Q: The target is the PasA protein from Saccharophagus degradans.

Target sequence: MSKALKLASMVNQQLAFAKSLWQQAESLGAGFNAHACKQAGIMQLCTGLCLYAKEIGLVEDETLPVSVNAILAKLLAMGDGVGADFRYEQLRDLARDDSSWLAHIAAIEPSLFEPKPVPAPADENIIAVSLGAQRETHWLNVELAILQGIRDQCAGLIRDQREVSSEY

Starting minibinder: SDTVTIDISVGDKSISVELSKDLYDLIMEFIEEFSDDDDDDDDNDLLLFFVILTNIYYFYRLQGKDTSGIYAIKNYALKEVLKSS

Modelled complex:
């Protein structure tokens, strides 16, 4: 099996793991097991993204890319008008879009090893701030539906990019 | 400064991993915050081992360390978790 086909199988497995873990977290509802499944699902999705970056040649070393944020940094450094692989250009456009699913999961990734966020003080000035459209970035605060949406968009992009690439 | 060594086994797979005290404390804080059992449950034990394995795997990968052995073991542990429902 070629290196790319082995990596593709590994990517598919990690994305399937994330989906299954978040389905289980939703079924459990609350408590340790639900939180454990939620956290682990994020780790599997991020691992799948890192494996995909290797699958498409965005990173060429012998080890997995270290993080989704490392992938974003590489994408953002590519510059405009490179005329490179269309898969890299699509990912770069997502990385540049602060509202994209890719930017969102990259913002969540560091929280996996950060302390639980301190709630904002409960005073009258908080009401005005809570009207902002700011997305949650700590994994404890991100809803499962949002995570599943990120996974679905990730899987869809990967499927579409593979279909176009496989025509040659 | 300080390190902690953890031995982890799932089925016929095992690994010994040395962690920084900071990472160990973060993992233990997560477990303690969301775990409230006076009794051990076998299902909770397997999920706990998987959570520890996948946190170790991800932390080592962030450091650029070789994680190929841990990768296989955490995937095996997860398959077992999903079988037990």
């Amino acid at each position: 099996m070629s290196k790319a086909l082995k990596l593709a199988s590994m990517v598919n497995q990690q994305l399937a793991f994330a989906k299954s873990l978040w389905q289980q977290a939703e079924s459990l509802g609350a408590g340790f097991n639900a939180h454990a499944c939620k956290q682990a699902g994020i780790m599997q999705l991020c691992t799948g993204l890192c494996l995909y970056a290797k699958e498409i040649g965005l990173v060429e070393d012998e080890t997995l890319p270290v993080s989704v944020n490392a992938i974003l940094a590489k994408l953002l450094a590519m510059g405009d008008g490179v005329g490179a692989d269309f898969r890299y250009e699509q990912l770069r456009d997502l990385a540049r879009d602060d509202s994209s699913w890719l930017a969102h999961i990259a913002a969540i990734e560091p929280s996996l090893f950060e302390p639980k966020p301190v709630p904002a003080p409960a005073d009258e000035n908080i009401i005005a701030v809570s009207l902002g459209a700011q997305r949650e970035t700590h994994w404890l605060n991100v809803e499962l539906a949002i995570l599943q949406g990120i996974r679905d968009q990730c899987a869809g992009l990967i499927r579409d990019q593979r279909e176009v690439s496989s025509e040659y | 400064s300080d390190t902690v060594t953890i031995d982890i086994s799932v089925g016929d797979k095992s690994i010994s991993v040395e962690l920084s005290k900071d990472l160990y404390d973060l993992i233990m804080e997560f477990i303690e915050e969301f775990s409230d059992d006076d009794d051990d449950d076998d299902d909770n034990d397997l999920l706990l081992f998987f959570v520890i394995l996948t946190n170790i795997y991800y932390f080592y990968r962030l450091q650029g360390k070789d994680t190929s052995g841990i990768y296989a073991i955490k995937n095996y542990a997860l398959k077992e978790v999903l079988k037990s429902s």

A: Every structure and outcome discussed here is a prediction, and none rests on measurement.

Q: What do the binder substitutions F50W, R61M and S85Y do?

A: They are predicted to impair binding severely. Originally, binder Phe50 rests on target Leu21 and Ala40, Arg61 hydrogen-bonds to target Thr47, and Ser85 grazes target Gln24. Larger rings may crowd the interface, but the variant cannot be placed reliably, so the cause is uncertain.

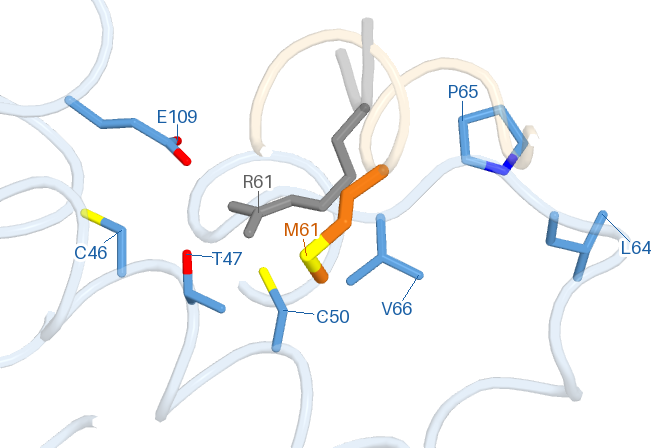
R61M near target Thr47, Cys50 and Leu64, with the old side chain gray, the new one orange and target residues blue. In every panel, a dashed line is a polar contact in that particular model; the text follows the consensus of the predictions, so the two can differ.

Q: What about F30M, L62Y and Y71E?

A: The calculation strongly disfavors them and finds no dependable binding arrangement. They alter three sites at once: binder Phe30 against target Phe32 and Trp139, Leu62 against target Phe113, and Tyr71 against target Met10 and Gln14. Putting a charge beside that methionine may be costly.

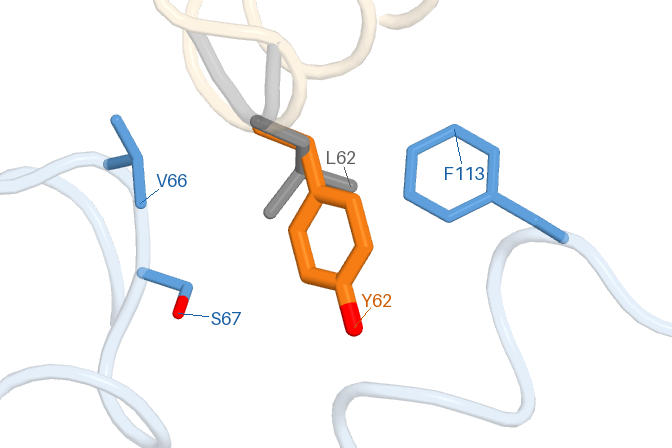
L62Y beside target Val66, Ser67 and Phe113.

Q: How do N55Q and K74Q fare?

A: The modelled interaction gets much weaker, so the starting design remains the incumbent. Binder Asn55 hydrogen-bonds to target Gln39, and Lys74 to target Gln14 and Gln44. Glutamine can form such bonds too, so reach or charge may matter, though the new geometry is unresolved.

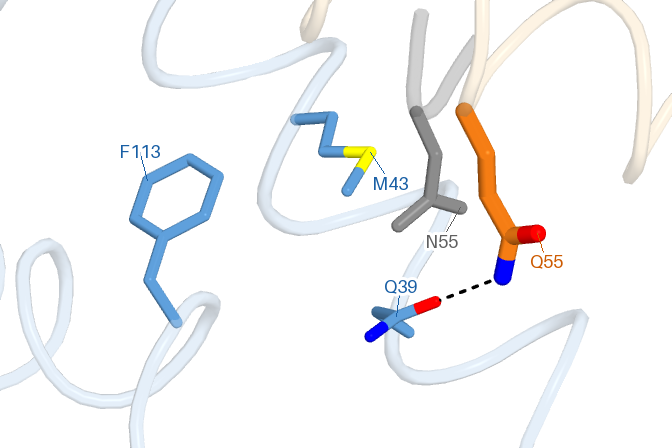
N55Q with target Gln39, Met43 and Phe113.

Q: And E33A, F34P and L48V?

A: Predicted binding is about unchanged, and they are not kept. Binder Ala33 loses the salt bridge to target Lys116. Pro34, which has no backbone NH, gives up a backbone hydrogen bond with target Phe32, although it and binder Val48 still touch that residue. Both polar links look dispensable.

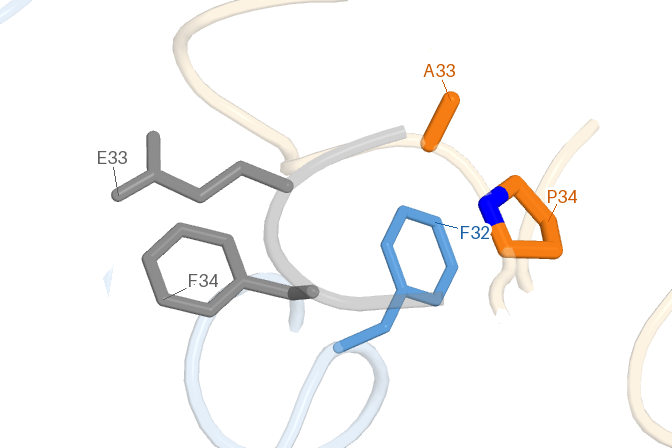
F34P and E33A near target Phe32, with the old binder laid onto the new pose.

Q: What happens with Y71F and L78T?

A: They are predicted to improve binding greatly, and this design becomes the incumbent. Binder Phe71 loses the hydrogen bond to target Gln14, still lies against it and Met10, and now reaches target Leu51. Binder Thr78 retains contact with target Phe17 and Leu21 while adding a hydrogen bond to Gln44. A plain ring plausibly suits the greasy first site and a small hydroxyl the mixed second one, but their contributions cannot be separated.

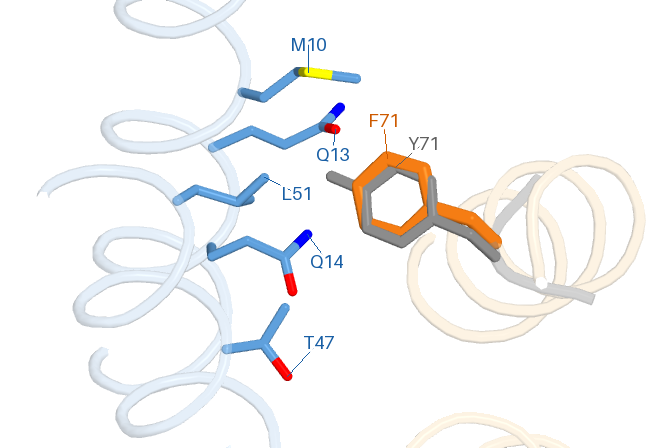
Y71F among target Met10, Gln14 and Leu51.

Q: On that design, what do E33R, L47K and L82Y give?

A: The result is far inferior by the score, with no trustworthy placement. Binder Arg33 could repel target Lys116, and Lys47 brings a charge where leucine meets target Phe32 and Ala36. Tyr82 may be too bulky for target Phe17, Ser20 and Leu21.

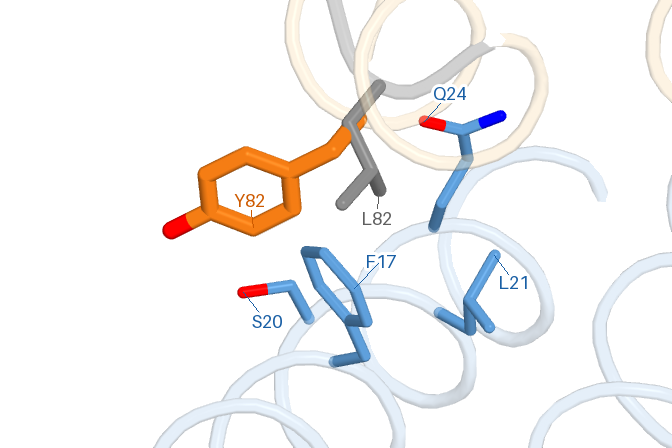
L82Y near target Phe17, Ser20 and Leu21, with the variant laid onto the earlier design's pose.

Q: What about L26A and R61A?

A: The calculation is essentially indifferent, and the incumbent stays. Binder Ala26 no longer reaches target Phe113, while Ala61 loses the hydrogen bond to target Thr47 and only brushes Pro65 and Val66. Neither original side chain seems essential.

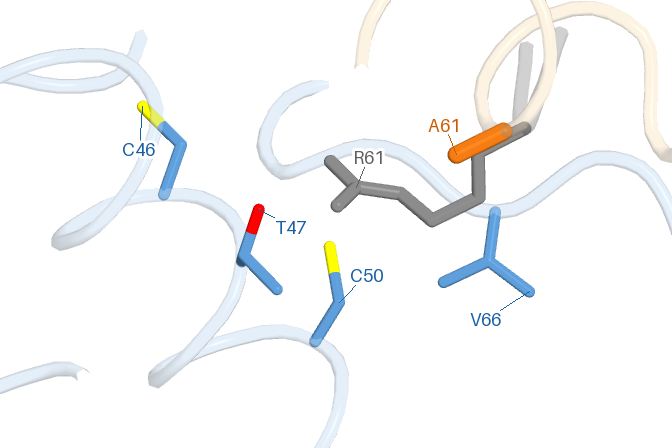
R61A beside target Thr47, Cys50 and Val66.

Q: How do F30M, G64S and L82I compare?

A: They are heavily disfavored by the calculation, which leaves the complex ill defined. Binder Gly64 has no stable contact, whereas Phe30 sits among target Phe32, His35 and Trp139, and Leu82 covers target Phe17 and Leu21. Altered packing or loop shape could be responsible. F30M is again part of a large loss, but is not isolated.

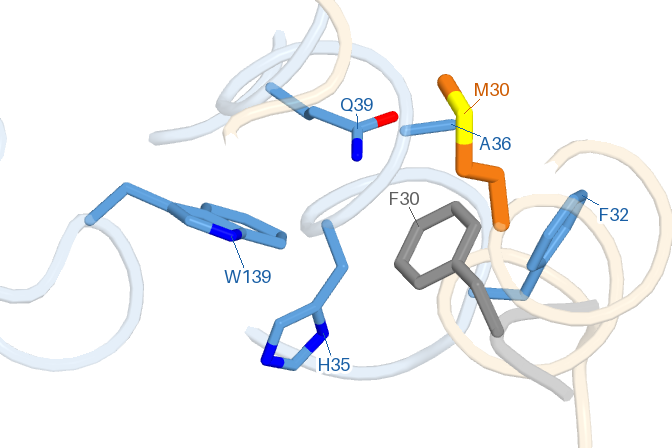
F30M near target Phe32, His35 and Trp139, with the variant laid onto the earlier design's pose.

Q: And F30Q, S35M and F59L?

A: The modelled interaction gets stronger, and all three are carried forward. Binder Gln30 leaves the aromatic cluster, hydrogen-bonds to the backbone of target Leu112 and leans on Phe113, which binder Leu59 still contacts. Met35 settles against target Phe32, which serine hardly reaches, and binder Phe34 picks up target Trp139. These gains may outweigh the lost salt bridge to target Lys116 and backbone bond to Phe32.

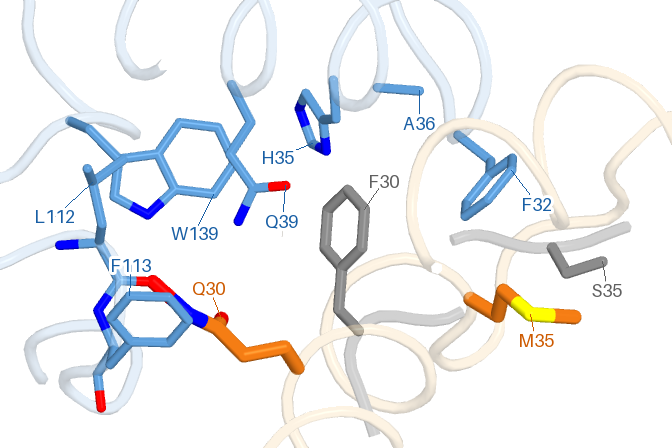
F30Q and S35M with target Phe32, Leu112, Phe113 and Trp139.

Q: What follows from K74Y and N75K?

A: They are predicted to impair binding sharply, and no reliable complex emerges. Binder Lys74 and Asn75 share a hydrogen-bond network with target Gln13, Gln14 and Gln44. A bulky ring and a longer, charged chain probably cannot reproduce it.

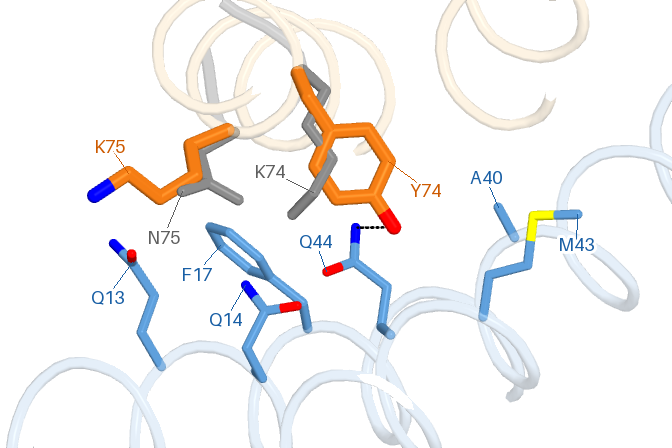
K74Y and N75K facing target Gln13, Gln14, Phe17 and Gln44.

Q: What do L26K and Y57F change?

A: The design is level by the score and is not adopted. Binder Lys26 still touches target Phe113, presumably through its hydrocarbon stem. Phe57 meets target Thr47 just as tyrosine does, suggesting that the hydroxyl adds little.

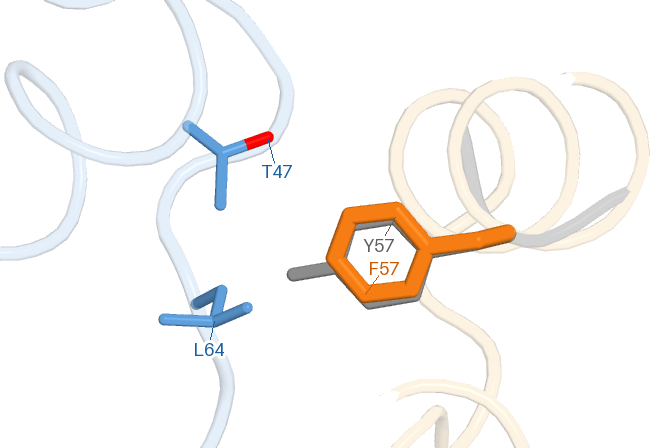
Y57F near target Thr47 and Leu64.

Q: And Y58F, K65T and L82M?

A: The modelled interaction holds steady, so the incumbent remains. Binder Phe58 loses the hydrogen bond to target Glu109 but keeps its seat among Met43, Leu112 and Phe113, so the ring seems to be the useful part. Binder position 65 stays off the interface, and Met82 keeps target Phe17 and Ser20 while releasing Leu21.

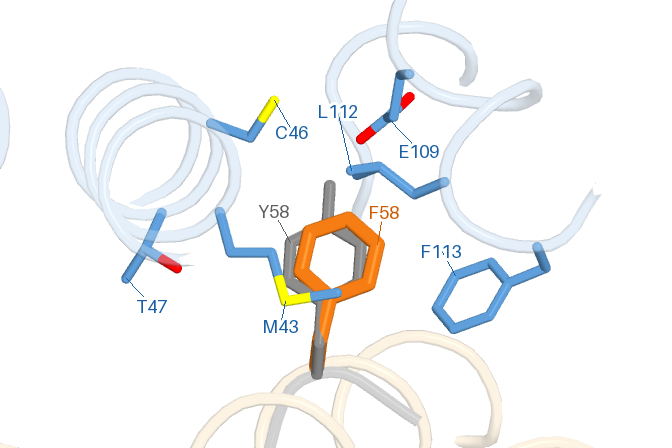
Y58F among target Met43, Glu109, Leu112 and Phe113.

Q: How about Y58S, L62F and K74E?

A: That combination is far inferior by the score. Binder Ser58 loses target Cys46, Glu109 and Leu112, and Phe62 shifts from target Ser67 to Phe113. Binder Glu74 reverses the charge and keeps the bond to target Gln44 but not Gln14. An underfilled hydrophobic site and a thinner polar network are both plausible causes.

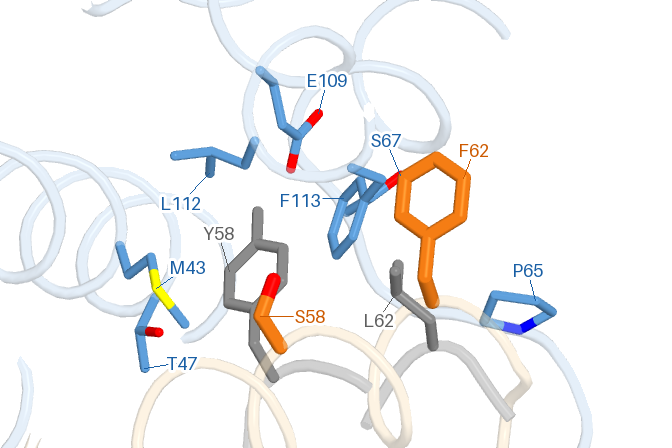
Y58S and L62F with target Met43, Ser67, Leu112 and Phe113.

Q: What is the effect of L47R, L48W and T54I?

A: They are disfavored by the calculation. Binder Arg47 gains a hydrogen bond to target Gln24, Trp48 engages target Phe32 more fully, and Ile54 presses against target Ala40, Met43 and Gln44. These added contacts do not explain the decline.

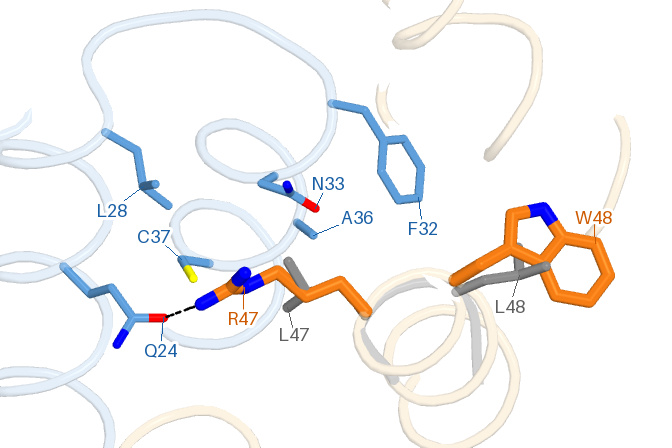
L47R and L48W near target Gln24, Phe32 and Asn33.

Q: Where do F34Y, D40G and R61L land?

A: They roughly tie with the incumbent by the score and are set aside. Binder Tyr34 trades target Phe32 and His35 for Leu140 and a hydrogen bond to Gln39. Binder Leu61 touches target Val66 but loses arginine's hydrogen bonds, while binder Tyr57 gains one to target Thr47, perhaps compensating. Binder position 40 makes no lasting contact either way.

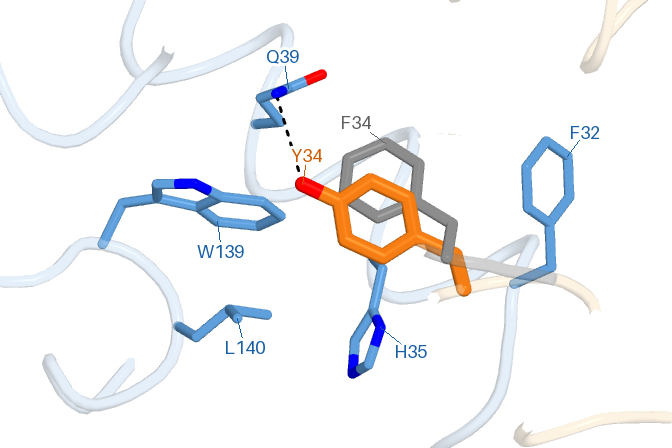
F34Y with target Phe32, Gln39, Trp139 and Leu140.

Q: What about Y57A and R61H?

A: The modelled interaction gets far weaker. Binder Ala57 leaves target Thr47, and His61 lies against target Thr47, Cys50 and Leu51 without arginine's hydrogen bonds. Binder Tyr58 and Phe71 also lose packing on target Glu109 and Gln14, respectively. Since alanine and leucine are tolerated at 61, the missing bonds alone are an unlikely cause; histidine's fit or the truncation at 57 may matter more.

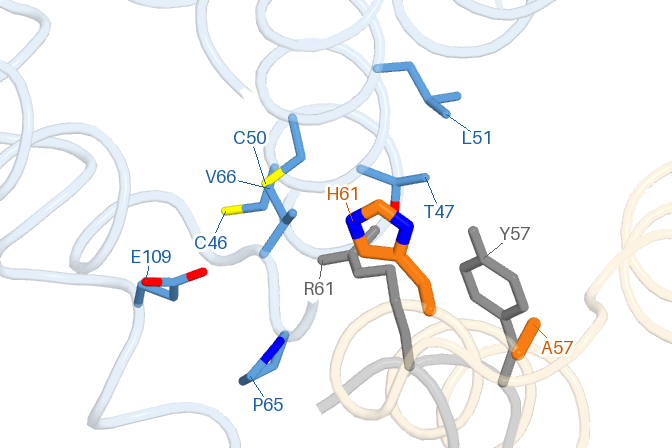
R61H and Y57A beside target Thr47, Cys50 and Leu51.

Q: How does the round with F34L, L47I and Y57E go?

A: It is predicted to improve binding and supplies the new incumbent. Binder Leu34 keeps target Phe32, His35 and Trp139, while Ile47 adds target Phe32 to its contact with Asn33. Binder Ile31 also regains that phenylalanine, and Glu57 only skims target Thr47. Closer aliphatic packing around target Phe32 may explain the gain, and a ring at binder position 57 appears unnecessary.

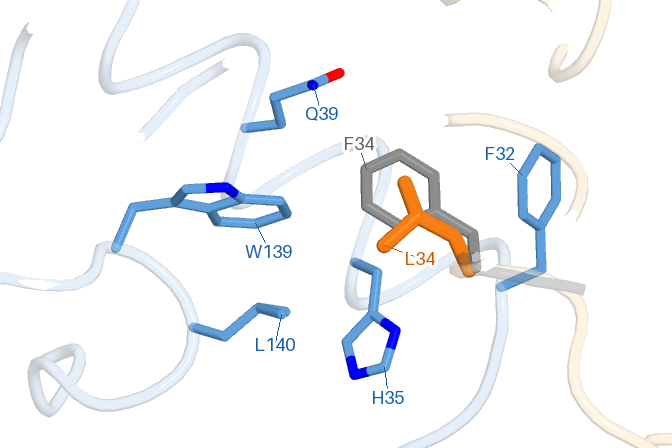
F34L among target Phe32, His35 and Trp139.

Q: And D40S, I47T and G64V?

A: The calculation disfavors them by a wide margin. Binder Thr47 keeps its partners and, like binder Asn44, gains a hydrogen bond to target Asn33, but Ile31 loses target Phe32. In the binder's loops, Ser40 stays clear of the target and Val64 scarcely meets it. The contacts explain little; reduced hydrophobicity at 47 or strain from replacing glycine might contribute.

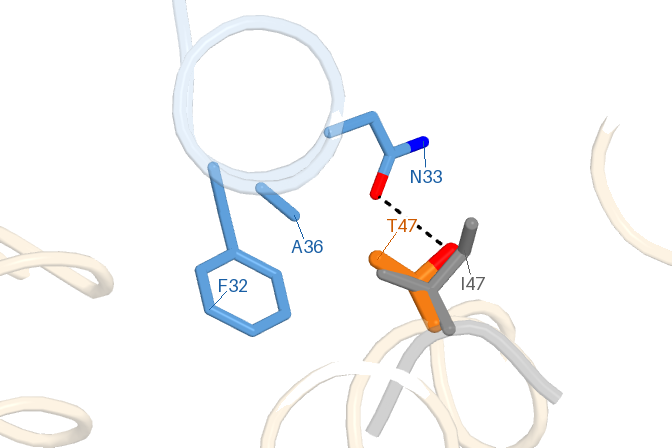
I47T beside target Phe32, Asn33 and Ala36.

Q: Which design is best overall?

A: The one carrying Y71F and L78T, then F30Q, S35M and F59L, then F34L, L47I and Y57E. It is far superior to the start by the score, and its interface is confidently predicted.

Final sequence: SDTVTIDISVGDKSISVELSKDLYDLIMEQIEELMDDDDDDDDNDLILFFVILTNIEYLYRLQGKDTSGIFAIKNYATKEVLKSS

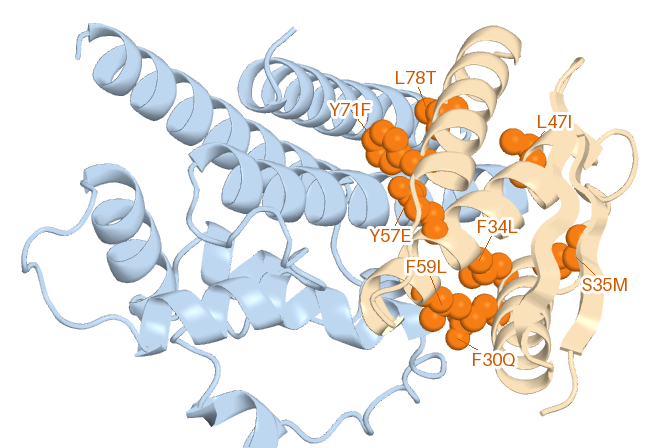
The whole final complex, with the target pale blue, the binder pale orange and side chains that differ from the start as orange spheres.

Q: What does this target want from a binder?

A: The predictions favor hydrophobic cover for the target's phenylalanines, bearing in mind that every substitution comes in company. Binder Ile31, Leu34, Met35, Ile47 and Val51 surround target Phe32. Around target Phe113, the favored set is an aromatic ring at binder position 58, leucine at 59 and a glutamine at 30 that bonds to the target backbone.

On the binder's third helix, they favor Phe71 against target Met10 and Leu51, and Thr78 and Leu82 over target Phe17 and Leu21. The target's glutamines take hydrogen bonds from binder Asn55, Lys74, Asn75 and Thr78, and every round that replaces Lys74 is strongly disfavored.

Binder positions 26 and 33 and the hydroxyls at 57 and 58 offer some latitude, as does alanine or leucine at 61. The predictions caution against combinations that disturb the glutamine network, shrink 58, put polar or charged residues at 47, or replace Gly64. Extra bulk or an extra hydrogen bond does not by itself ensure stronger predicted binding.